# Replacements in a nanobody directed at the UPF0102 protein DRQ37_04935

The target is DRQ37_04935, a UPF0102 protein from Gammaproteobacteria; the chain shown may be one domain of it. The site comprises a helical surface and its neighbouring loops and strands. The binder is a nanobody (VHH) of 113 residues. All structures and statements about binding here come from computed predictions, not measurements.

Target sequence: MKPAGGKDAGDTGAWAESLARRYLKDRGLVLLRTNYRGRRGEIDLIMEHQDTLVFVEVRYRKTAGHGCSAESVDVRKRTRLINTAQHFLCAHHRELGNRPCRFDVIAIDGPKTRFSVQWIQHAFEA

Starting design: QVQLVESGGGLVQPGRSLRLSCAASGYTLAANLMAWYRQAPGKQRELVASILSDGDTNYADSVKGRFTISRDNGKNTVYLQMNSLKPEDTAVYYCNVRLRNYWGQGTQVTVSS

Structure prediction before any mutation:
Amino acid sequence: MKPAGGKDAGDTGAWAESLARRYLKDRGLVLLRTNYRGRRGEIDLIMEHQDTLVFVEVRYRKTAGHGCSAESVDVRKRTRLINTAQHFLCAHHRELGNRPCRFDVIAIDGPKTRFSVQWIQHAFEA
Amino acid sequence: QVQLVESGGGLVQPGRSLRLSCAASGYTLAANLMAWYRQAPGKQRELVASILSDGDTNYADSVKGRFTISRDNGKNTVYLQMNSLKPEDTAVYYCNVRLRNYWGQGTQVTVSS
């Protein structure tokens, strides 16, 4: 159901995250957390790919011709993601040990009726 | 070139203390989750302690209350104060930048009567 008053941003964000989650699960990743919040940031999805922890940023642009979702994550966003990931790792160090980690981007471009998905593994280094 | 150099290891009797240092060059530690790991002969490397950039810490149960991790960002150095040492603490101790997978070469700690 669409929200009253035309608040499409919330519905669009949830749609994009659900799409990214299904896309990655279809490719063998296991979901550990959604919308993990640290002190100064949030991670959209935390997944496991074999023995690797994957911190996923989901990006969506409805209009494909206006800057693409696959563009590099800016410095401020990278900093927030890195800090939030470090918070997660510290809080769960007993369960996670020294498992390798990476940061991925799921980039979704185009309208919901005709979109493309790009999975960018190792999108940036911490 | 990034280099992490651990120091301060040695042979000590049970109940004694050691302080390990990890000095970094070519990389600034200040914003990073830093960790100490150890590896005993025939065992897998295990996390001992970690420290976030804001000072929050976490410890393995086996060392909690005896070991203290700390950092001095002005010296680009992380420390592990190890008190009340036991033979079970015998291992090579490694410093690590958790997210970048940078490792030092390790320093040997041997606790033996």

Numbering is sequential along each chain and follows no antibody scheme. Initially, the binder's CDR1 and CDR2 loops meet the helix around target Gln86 and Cys90, CDR3 reaches towards target Cys101 and Ala126, and the framework lies near target His93 and Arg94. Each step makes replacements in the best design so far and is compared with it.

## Step 1: A31L, N32Q, S50Y and Y59T

Together, A31L, N32Q, S50Y and Y59T are predicted to leave binding about unchanged, and none is retained. Binder Leu31 keeps a backbone hydrogen bond to target Gln86, while binder Gln32 only grazes the surface. In CDR2, Tyr50 turns a faint contact with target Cys90 into packing and a hydrogen bond, whereas binder Thr59 loses touch with target His93. Binder Asp54 also loses its salt bridge to target Arg39, so gains and losses may cancel.

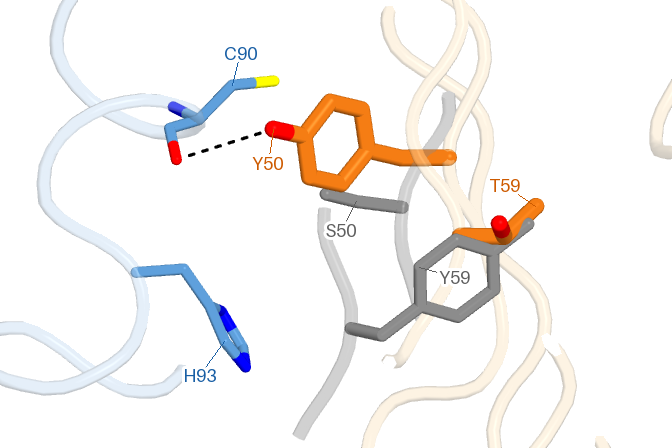
S50Y and Y59T near target Cys90 and His93, with old side chains gray, new ones orange and target residues blue. The close-ups each come from a single predicted structure, whose polar contacts are dashed; the discussion ignores those that don't recur across predictions.

## Step 2: L33P

L33P is predicted to diminish binding sharply and is discarded. Leu33, in CDR1, packs against target Gln86 and Cys90 and hydrogen-bonds to Gln86 through its backbone. The variant cannot be placed reliably on the target. Proline has less reach and no backbone NH, so it may disrupt both interactions.

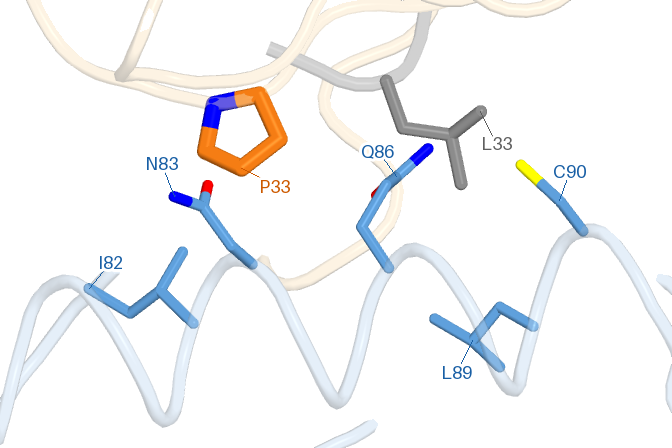
L33P with target Gln86, Leu89 and Cys90.

## Step 3: L33Q

L33Q is also predicted to diminish binding greatly, so leucine stays. Again no dependable complex emerges. Glutamine retains the backbone NH, which suggests that the nonpolar side chain itself matters against target Gln86 and Cys90.

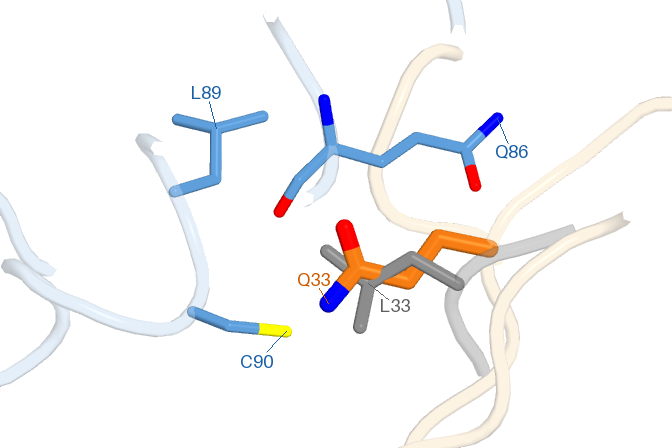
L33Q with target Gln86, Leu89 and Cys90.

## Step 4: N58S

With N58S, predicted binding holds steady and the replacement is not adopted. In CDR2, Asn58 hydrogen-bonds to target His93 and the Cys90 backbone; the shorter serine merely brushes Cys90. A new salt bridge from binder Asp56 to target Arg39 may compensate.

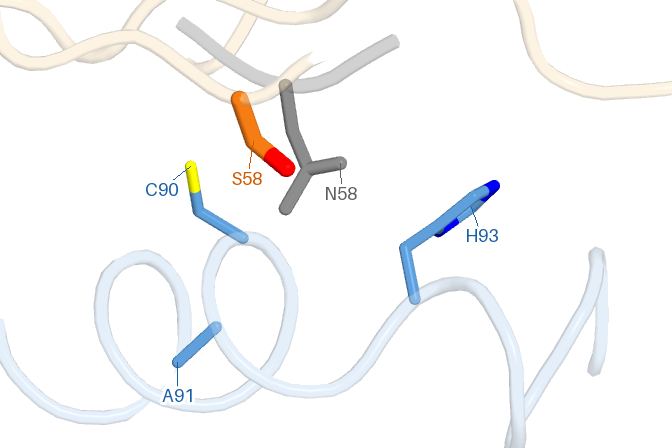
N58S with target Cys90, Ala91 and His93.

## Step 5: L33V, L52H, L99I and R100Y

The combination of L33V, L52H, L99I and R100Y is predicted to diminish binding severely and is dropped. Besides altering binder Leu33, it removes Leu52 from the target helix at Gln86, His87 and Cys90. In CDR3, it replaces Leu99, which packs on target Leu89, Cys101 and Phe103, and Arg100, which rests on target Ala126. The variant's position is uncertain. Changed shape and polarity may spoil the packing, but no single replacement can be blamed.

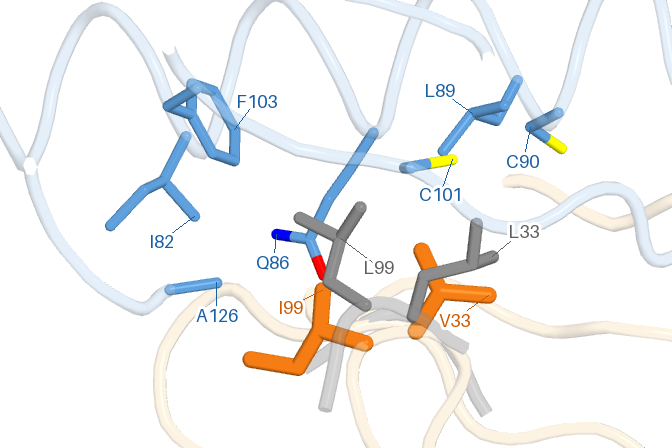
L99I and L33V laid onto the earlier pose, with target Gln86, Leu89, Cys90, Cys101 and Phe103.

## Step 6: L33N, N58S, Y59N and R98M

L33N, N58S, Y59N and R98M are jointly predicted to diminish binding greatly and are set aside. No reliable placement is found. Serine alone is tolerated at binder position 58, and Tyr59 only skims target His93. Likelier causes are the polar residue at binder position 33 and the loss of CDR3's Arg98, whose hydrogen bonds to the backbone of target Gly97 and Arg99 methionine cannot reproduce.

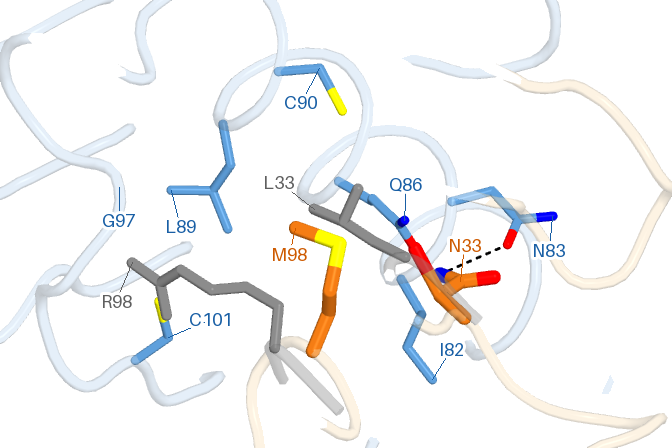
R98M and L33N with target Gln86, Leu89, Cys90 and Gly97.

## Step 7: A31D, D56S, N58S and R100K

A31D, D56S, N58S and R100K together are predicted to boost binding, and all are carried forward. Binder Asp31 preserves the backbone bond to target Gln86, and binder Ser56 remains peripheral. Binder Ser58 now packs on target Cys90 and His93, bonding to His93 through both side chain and backbone. Binder Lys100 trades arginine's packing on target Ala126 for a hydrogen bond to its backbone. Since N58S alone is neutral, the gain seems to require its companions, whose contributions cannot be separated.

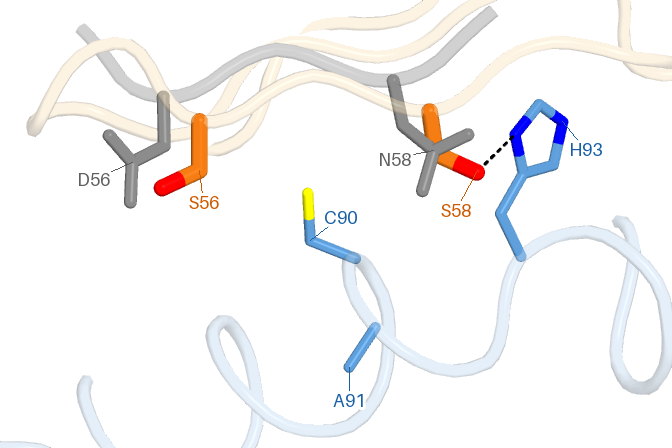
N58S and D56S with target Cys90, Ala91 and His93.

## Step 8: S56Y

S56Y makes little difference to predicted binding and is not kept. Where serine hardly reaches target Cys90, the tyrosine ring packs on Cys90 and Ala91. This edge of CDR2 apparently has room for bulk but gains little from it.

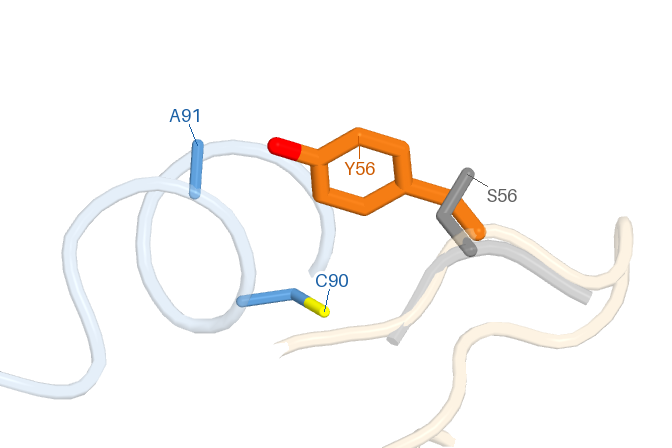
S56Y with target Cys90 and Ala91.

## Step 9: S58P

S58P is predicted to diminish binding, so serine remains. Proline still packs on target Cys90 but loses the contacts with His93, plausibly because it lacks a polar side chain and constrains the backbone. The interface also shifts: binder Asp31 and Leu33 lose their bonds to target Gln86, while binder Ser53 gains bonds to target Asn83 and Gln86.

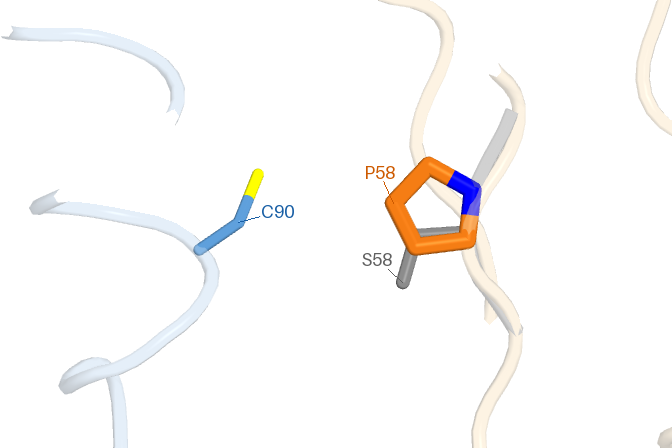
S58P with target Cys90, the old binder laid onto the new pose.

## Step 10: A30S, D31S, S58N and N101D

Predicted binding is much the same after A30S, D31S, S58N and N101D, and the set is not adopted. Binder positions 30 and 101 make no lasting contact before or after, and Ser31 maintains the backbone bond to target Gln86. Binder Asn58 bonds to the target Cys90 backbone and packs on His93, which gains a hydrogen bond from binder Ser50. Either small polar residue thus appears workable at position 58.

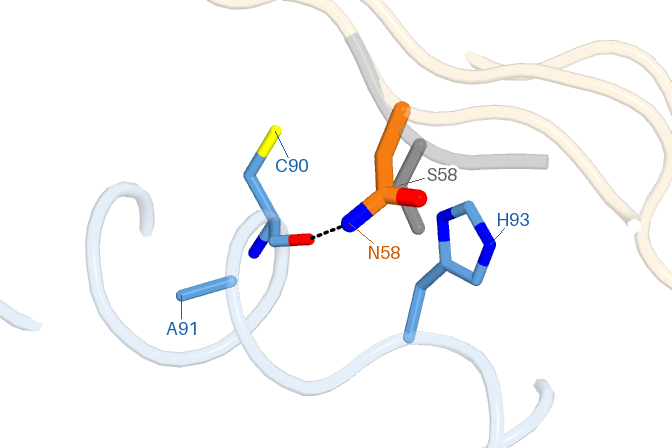
S58N with target Cys90, Ala91 and His93.

## Step 11: R98V

On its own, R98V is predicted to diminish binding drastically, and it is rejected. Binder Arg98 packs on target Leu89 and Asn98 while bonding to the backbone of target Gly97 and Arg99. With valine, no credible complex is obtained, probably because it has neither the length nor the side-chain donors to engage that loop.

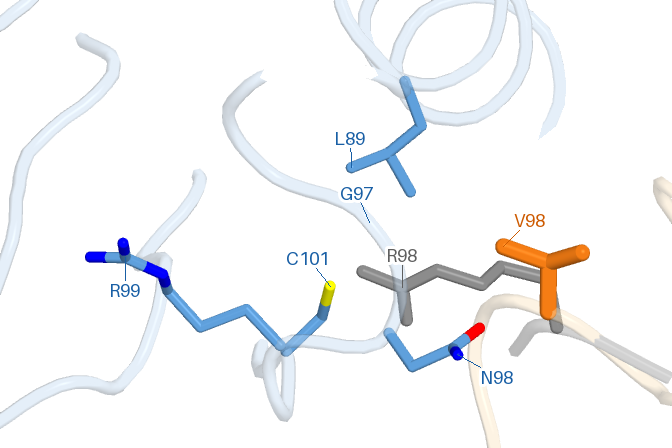
R98V with target Leu89, Gly97, Asn98 and Arg99.

## Step 12: L52F, Y59H, R98K and L99G

L52F, Y59H, R98K and L99G are predicted to diminish binding steeply as a group, and none is kept. The variant has no dependable position. Phenylalanine may crowd the target helix, and histidine replaces binder Tyr59, whose backbone now bonds to target His93. Lysine keeps the charge of binder Arg98 but not its branched donor group, and glycine removes the side chain lying against target Leu89 and Cys101. Any of these could contribute.

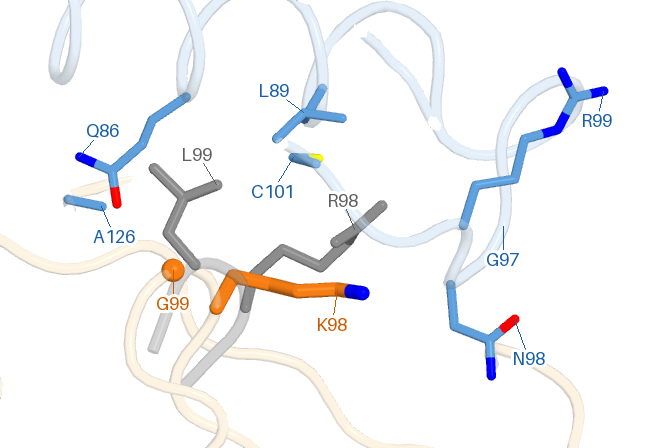
R98K and L99G laid onto the earlier pose, with target Leu89, Gly97, Arg99 and Cys101.

## Step 13: N32R

N32R is predicted to boost binding and joins the best design so far. In CDR1, asparagine only grazes target Gln86; arginine also reaches Ile82 and Ala126, though just as lightly. These contacts hardly explain the gain. Attraction to the target's acidic end, around Glu125, is possible, but no salt bridge appears.

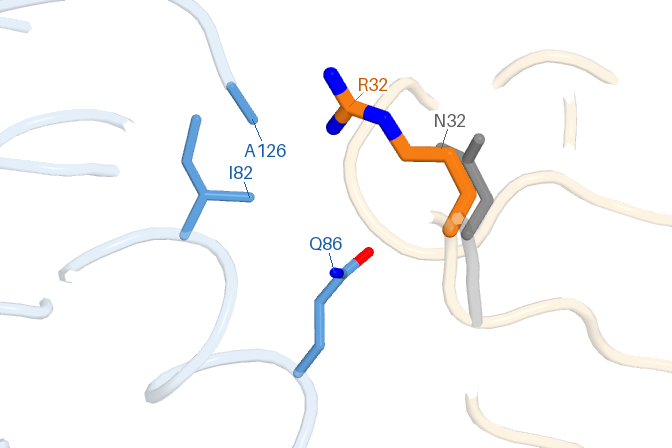
N32R with target Ile82, Gln86 and Ala126.

## Step 14: D31L

D31L is predicted to diminish binding substantially, so aspartate stays. The backbone bond to target Gln86 survives, although binder Tyr59 loses its distant bond to target His93. The local contacts do not explain the drop, and leucine is tolerated here among the replacements of step 1, so its effect may depend on context.

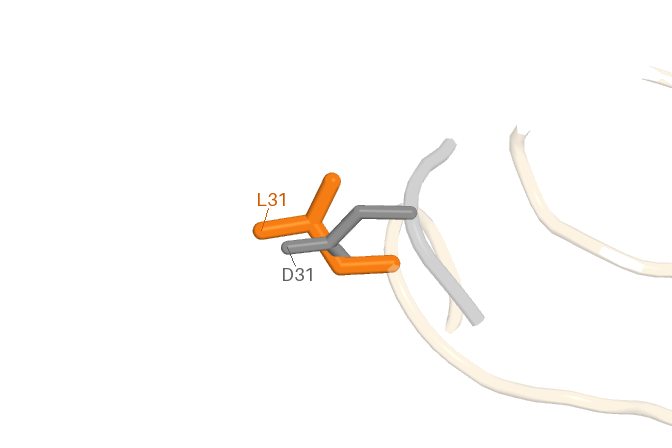
D31L, with no target residue close enough to be drawn.

## Step 15: R32P

R32P is predicted to diminish binding and is discarded. Proline still skims target Gln86 but no longer reaches Ile82 or Ala126. Binder Leu29 gains packing on target Ile82, while binder Leu52 leaves target His87. Lost reach, lost charge or a stiffer CDR1 could be responsible.

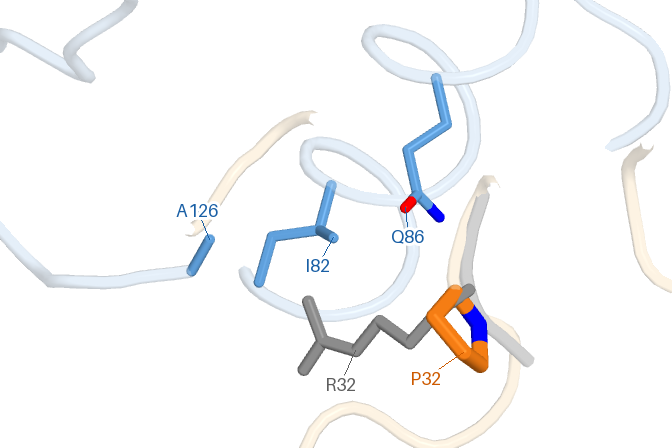
R32P with target Ile82, Gln86 and Ala126.

## Step 16: S56Y

Repeated with binder Arg32 present, S56Y again leaves predicted binding essentially unaltered and is not retained. Tyrosine packs on target Cys90, whereas serine lightly touches Cys90 and Arg39. As before, extra packing here brings no evident benefit.

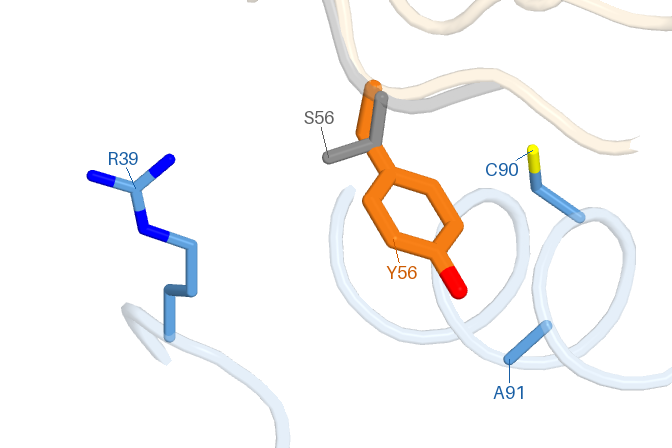
S56Y with target Arg39, Cys90 and Ala91.

## Step 17: A30S

A30S has no appreciable effect on predicted binding, and alanine is kept. Neither residue makes persistent contact from this CDR1 position, so the added hydroxyl presumably finds no partner on the target.

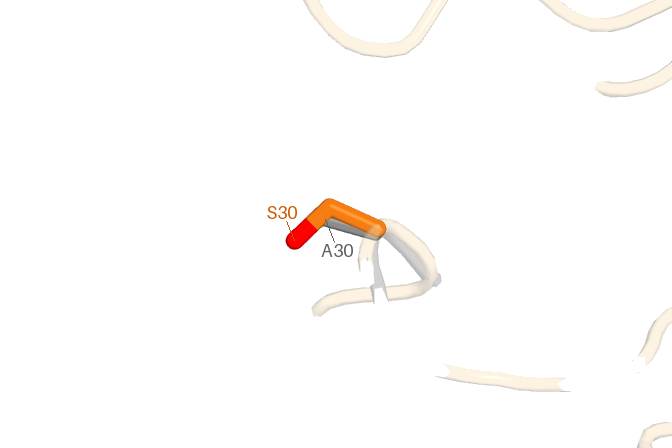
A30S, with no target residue near enough to be shown.

## The resulting design and what the target favors

The best design overall arises in step 13 and carries A31D, N32R, D56S, N58S and R100K. It is predicted to bind better than the starting design, with moderate confidence in the modelled interface.

Final design: QVQLVESGGGLVQPGRSLRLSCAASGYTLADRLMAWYRQAPGKQRELVASILSDGSTSYADSVKGRFTISRDNGKNTVYLQMNSLKPEDTAVYYCNVRLKNYWGQGTQVTVSS

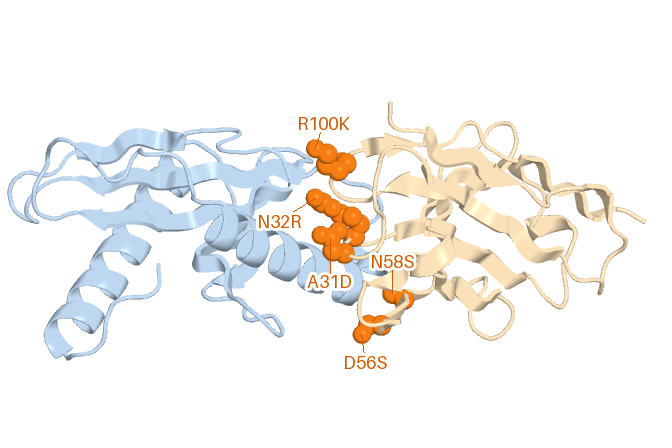
The final complex, with the target pale blue, the binder pale orange and side chains that differ from the start as orange spheres.

The predictions favor nonpolar packing along the target helix at Gln86, Leu89 and Cys90, together with hydrogen bonds to the following loop. Binder Leu33 and Arg98 have the clearest support, since single replacements at either cause large predicted losses. Binder Leu52, on the helix, and Leu99, against target Cys101 and Phe103, also look worth preserving, although they are only changed in groups.

Around this core, the predictions favor serine or asparagine at binder position 58 beside target His93, arginine at binder position 32, and aspartate over leucine at 31. Binder Asp54 and Asp61 form salt bridges with target Arg39 and Arg94, though neither is tested by replacement. Binder positions 30 and 56 tolerate the changes tried. The changes to avoid are proline at binder positions 32, 33 or 58, a polar side chain at 33, and a short nonpolar one at 98.